Engineer: The target is peptidyl-tRNA hydrolase from Sulfolobus acidocaldarius: MKMAVLVRTDLDMGKGKIAAQVAHAAVSLVLEIVQKRSKAEWKEWLEMWINQGQPKIVLKVKNLDELLEKYNKALQSGLPATIIQDAGKTQIEPGTITCAGIGPGPEEMIDNITGDLKLL

The starting minibinder is: SREERLVRRLKQLFKQLAALLDQASAAEADGDDAKEEKTLKLIFQTIDKILLTIGKMKDKEVVRSIFDKNFGIIDH

Co-folded model of the target and the binder:
Amino acid sequence: MKMAVLVRTDLDMGKGKIAAQVAHAAVSLVLEIVQKRSKAEWKEWLEMWINQGQPKIVLKVKNLDELLEKYNKALQSGLPATIIQDAGKTQIEPGTITCAGIGPGPEEMIDNITGDLKLL
Amino acid sequence: SREERLVRRLKQLFKQLAALLDQASAAEADGDDAKEEKTLKLIFQTIDKILLTIGKMKDKEVVRSIFDKNFGIIDH
């Protein structure tokens, strides 16, 4: 089991800001999965992922189009997925999407969506 | 109670996370790569502890309230 966080590289975010977005994505995913109405399969994956030490990978996406393509493919595959908006950095475009979280889920399912992306 | 201890633990972890994020930004601005790398490792360890604590809690709405309050501090 693993969780993938996809971070836009065209926004020139510093590493501290990136880490804040990763934290936001990870927490948001877990909060969505623990809701009573979420899929039992997602809860099983979350439990397995926690027992495996919560492995996370942070990956580069080059722009918003690539981020949304991967996010939509994750949803279509039945994976948990979330979009993270940064309200403080994007005064010109409020709600700029900075990253996406995918999973936790089976490594093969995650790799099918993100396998062409490079580590950040 | 146990739930009250989990809430206090979670609040403490989010405060620690906010402080570590500030430290990472300061280390990056100072060009201190070693301090930045060490601080980033601590950030991820703290995230892991937050998620583990959330998994033990019964009141998920309290978690969201705490997260939303601290997100503004983290995200500037």

Analyst: All structures and binding changes here are computational predictions, not measurements.

Engineer: Binder I43 touches target A19, while binder D48 hydrogen-bonds to target Q54 and salt-bridges target K56. Does I43W+D48H enhance binding?

Analyst: No, predicted binding falls sharply, so the start remains our reference. No reliable pose emerges; added bulk or lost charge could be responsible.

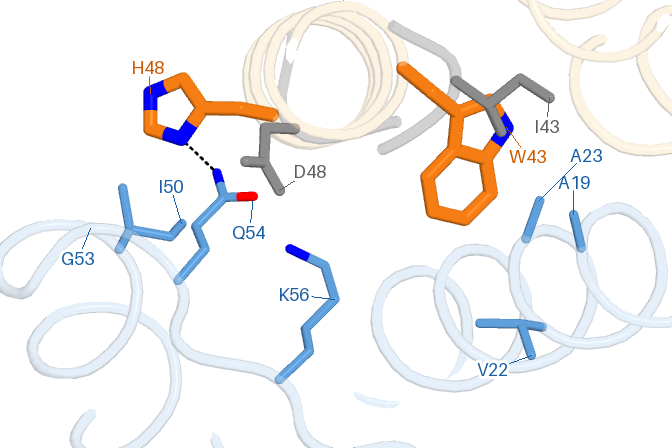
I43W+D48H near target A19, Q54 and K56, with old side chains gray, new ones orange and target residues blue. The close-ups each come from a single predicted structure, whose polar contacts are dashed; only those that persist from model to model count as bonds in the text.

Engineer: Binder V63 touches target L31. What does D48L+V63W do to affinity?

Analyst: It greatly lowers predicted affinity. The binder's placement is uncertain, though leucine cannot keep the salt bridge.

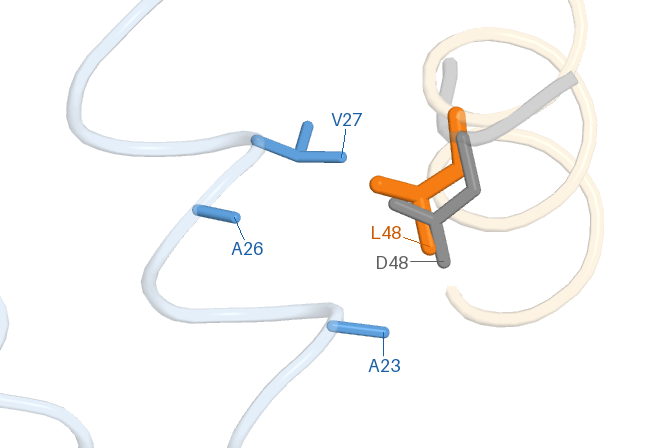
D48L with target A23, A26 and V27, the old binder overlaid on the new pose.

Engineer: Binder I47 and I74 touch target A23 and A20, respectively; binder L52 and D75 only graze the surface. Is I47E+L52W+I74L+D75N a gain in affinity?

Analyst: No, modelled affinity drops. Binder N75 hydrogen-bonds to target K17, Q21 and H24, and binder L74 meets target A23, H24 and V27. Binder W52 stays peripheral. Binder E47 puts a charge against nonpolar target A23, which may outweigh the gains.

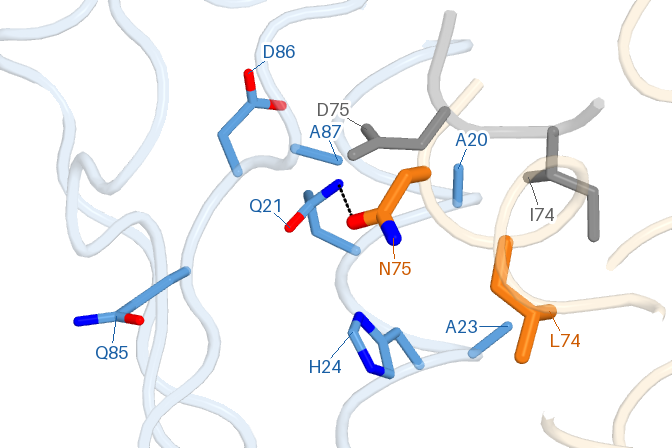
I74L+D75N near target Q21, A23, H24 and A87.

Engineer: Binder F44 rests on target V22 and V58, binder K60 on target V34, and binder S25 grazes target G16. If the reference acquires S25L+F44V+L52Q+K60W, which way would binding move?

Analyst: Steeply downward, the model predicts. Without a dependable pose, losing the ring at 44 is only a suspect.

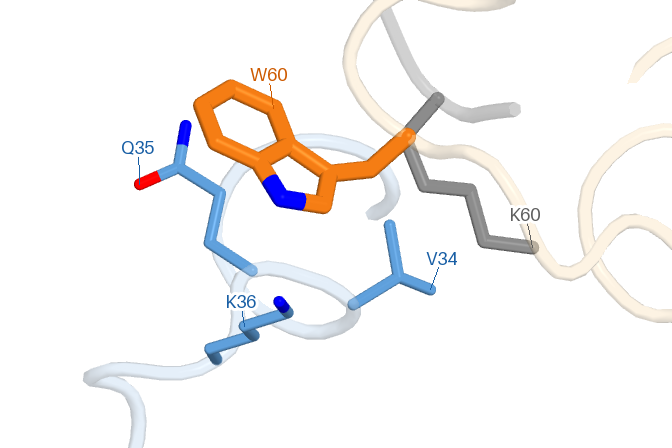
K60W near target V34, Q35 and K36.

Engineer: Binder E36 lies against target K15. Is binding diminished in S25L+E36Y+L52Q+I74L?

Analyst: Yes, greatly, in the prediction. Binder L25, Y36 and L74 reach target G16, K15 and A87, respectively, but binder L40, I43 and F44 lose contacts. Perhaps the larger side chains displace the binder's second helix.

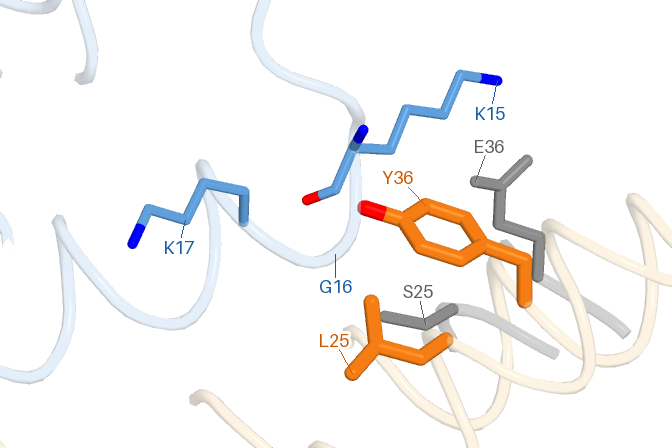
S25L+E36Y near target K15, G16 and K17.

Engineer: Binder I47 and V63 touch target A23 and L31, while binder F71 has no consistent partner. Does I47Y+V63F+F71H enhance binding?

Analyst: No, computed binding is much weaker. The design finds no trustworthy placement; tyrosine may be too large against target A23.

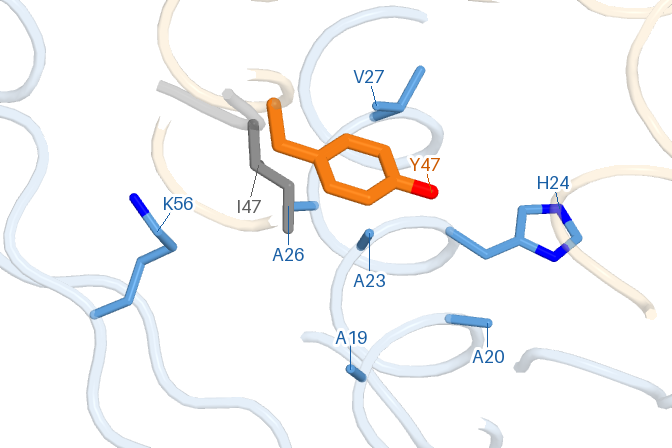
I47Y near target A19, A23 and V27.

Engineer: Binder L51 touches target A26, V27, V30 and W49, between the patches under binder F44 and V63. What does F44Y+L51I+V63A do to affinity?

Analyst: It raises predicted affinity greatly, and this design becomes the reference. Binder I51 trades target V27 for I50 and Q54, binder Y44 covers target A19 and V22, and binder A63 only brushes target L31. Binder I50 and I54 gain target V27 and L31. The helices may seat better on this hydrophobic stretch, though no single swap can be credited.

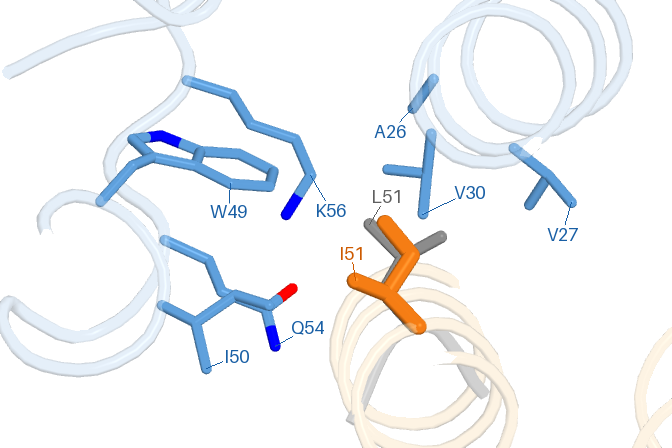
L51I among target A26, V30, W49, I50 and Q54.

Engineer: Binder F67 covers target H24, V27, S28 and L31; binder I73 touches target H24. Is D48S+K60M+F67Q+I73H a gain in affinity?

Analyst: No, expected affinity falls steeply. Binder S48 hydrogen-bonds to target Q54 and K56, binder Q67 to target S28, and binder M60 keeps target V34, while binder H73 disengages. The hydrogen bonds probably cannot replace the salt bridge and lost packing.

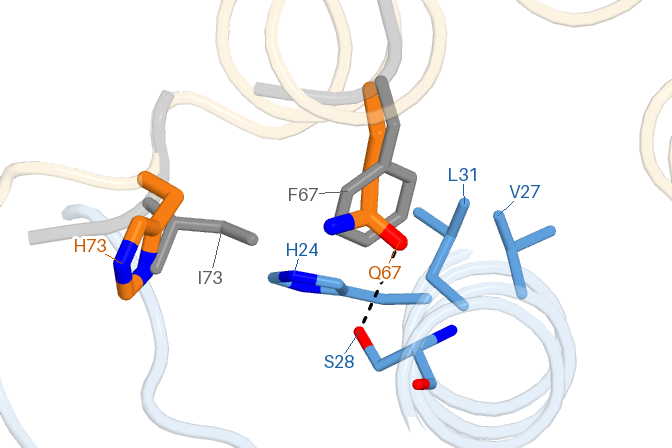
F67Q+I73H near target H24, V27, S28 and L31.

Engineer: Binder R64, like F67, touches target L31. With R64K+F67A, which way would binding move?

Analyst: Upward in the model, making this the reference. Binder K64 keeps that contact, while A67 hardly reaches the surface. Binder F71 now meets target V27, and binder D75 hydrogen-bonds to target Q21. Removing the ring may let the binder's third helix settle closer, a benefit not evident in the design with the larger, polar glutamine.

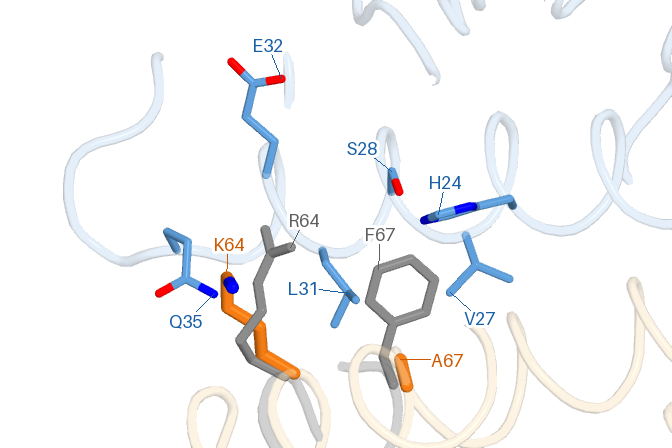
R64K+F67A near target H24, V27 and L31.

Engineer: Binder D75 hydrogen-bonds to target K17, Q21 and H24; binder E36, I47 and K60 touch target K15, A23 and V34. Is binding diminished in E36A+I47V+K60V+D75E?

Analyst: No, predicted binding is about level, and the reference stays. Binder A36 loses contact, but both valines keep their partners. Binder E75 bonds to target H24 while nearing negatively charged target D86. These positions seem tolerant, although effects could cancel.

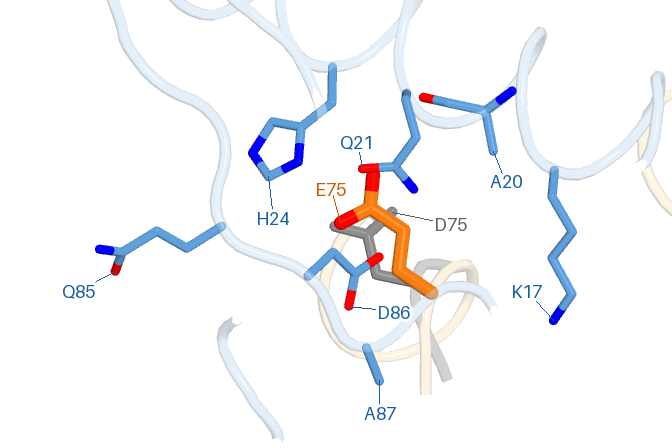
D75E near target Q21, H24 and D86.

Engineer: Binder K64 rests on target L31. Does I47V+K60Y+K64V+D75H enhance binding?

Analyst: No, it reduces computed binding. Both valines retain contact, binder Y60 shifts to target Q35, and binder H75 keeps target H24 but loses K17 and Q21. The thinner hydrogen-bond network may contribute.

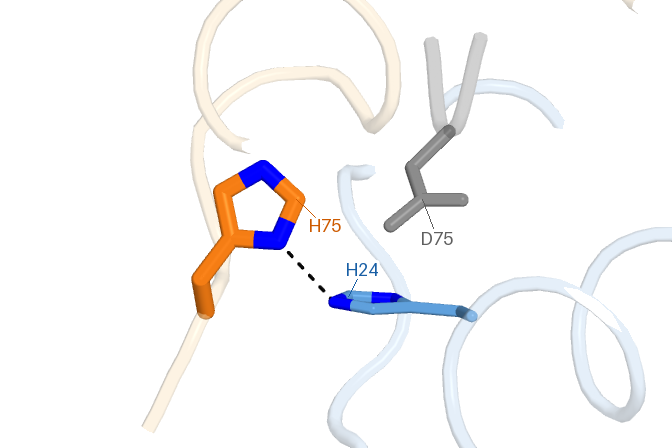
D75H beside target H24, the old binder overlaid on the new pose.

Engineer: Binder E28 and Y44 touch target G14 and V22, and binder D48 still pairs with target K56. What does E28S+Y44E+D48L do to affinity?

Analyst: It lowers modelled affinity severely. Binder S28 disengages, binder E44 leaves target V22, and binder L48 touches target Q54 with no hydrogen bond or salt bridge. The chemistry looks reversed: charge at a nonpolar site, hydrocarbon at a polar one.

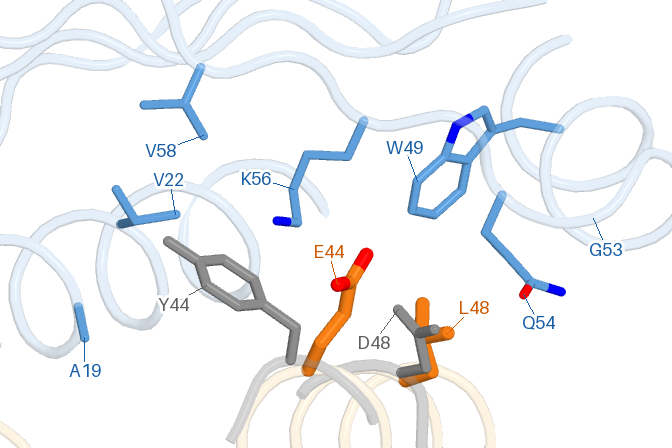
Y44E+D48L near target V22, Q54 and K56.

Engineer: Binder K64 still touches target L31, and binder D75 target K17, Q21 and H24. Is K64R+D75E a gain in affinity?

Analyst: No, predicted affinity is essentially unchanged, so the reference stands. Binder R64 keeps target L31. Binder E75 trades a backbone bond with target K17 for one with G88; repulsion from target D86 may offset any benefit.

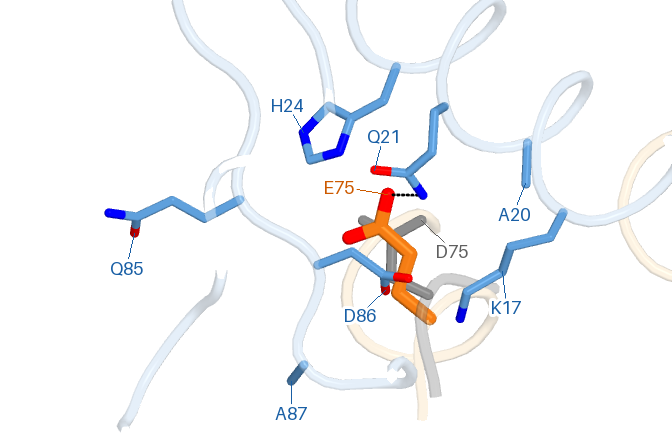
D75E beside target K17, Q21, H24 and D86.

Engineer: Binder A24 and G55 make no lasting contact. With A24L+G55V+K64R+D75E, which way would binding move?

Analyst: Slightly upward, by prediction, and this becomes the reference. Binder L24 reaches target K15 and G16, binder V55 meets target I50, and binder E36 salt-bridges target K15. Since K64R+D75E alone is neutral, the gain plausibly comes from added packing by A24L+G55V as a pair.

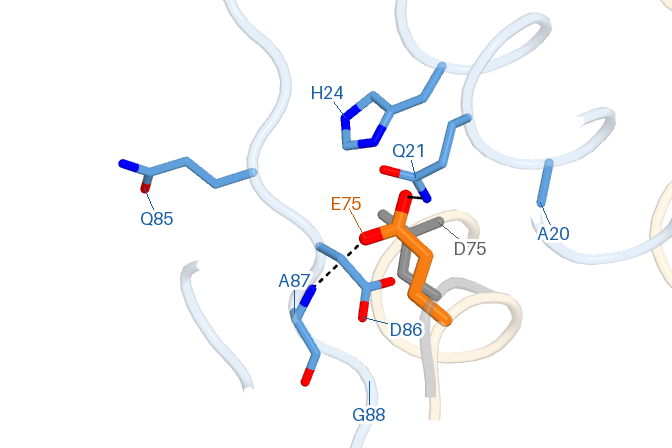
D75E near target Q21, H24, D86, A87 and G88.

Engineer: Which design is best overall?

Analyst: That one, with A24L+F44Y+L51I+G55V+V63A+F67A+D75E relative to the start and far stronger predicted binding: SREERLVRRLKQLFKQLAALLDQLSAAEADGDDAKEEKTLKLIYQTIDKIILTIVKMKDKEVARSIADKNFGIIEH

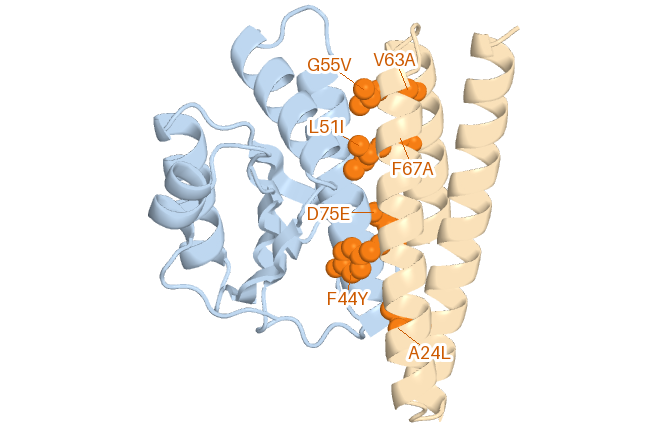
The final complex, target pale blue and binder pale orange, with side chains differing from the start as orange spheres.

Engineer: What does this target want from a binder?

Analyst: The predictions favor a hydrophobic center: an aromatic at binder 44 on target V22, a modest aliphatic at 47 on target A23, and isoleucine at 51 among target A26, V30 and W49. Small residues at binder 63 and 67 suit the third helix, with binder F71 covering target V27. Nonpolar side chains at binder 24 and 55 may add a little.

Around that center, they favor aspartate at binder 48 for target Q54 and K56, and an acidic residue at binder 75 for target Q21 and H24. Every design replacing binder D48 fares far worse, although always alongside other swaps. With the same caution, the predictions argue against charge at binder 44 or 47, losing the ring at 44, and aromatics at 47 or 63.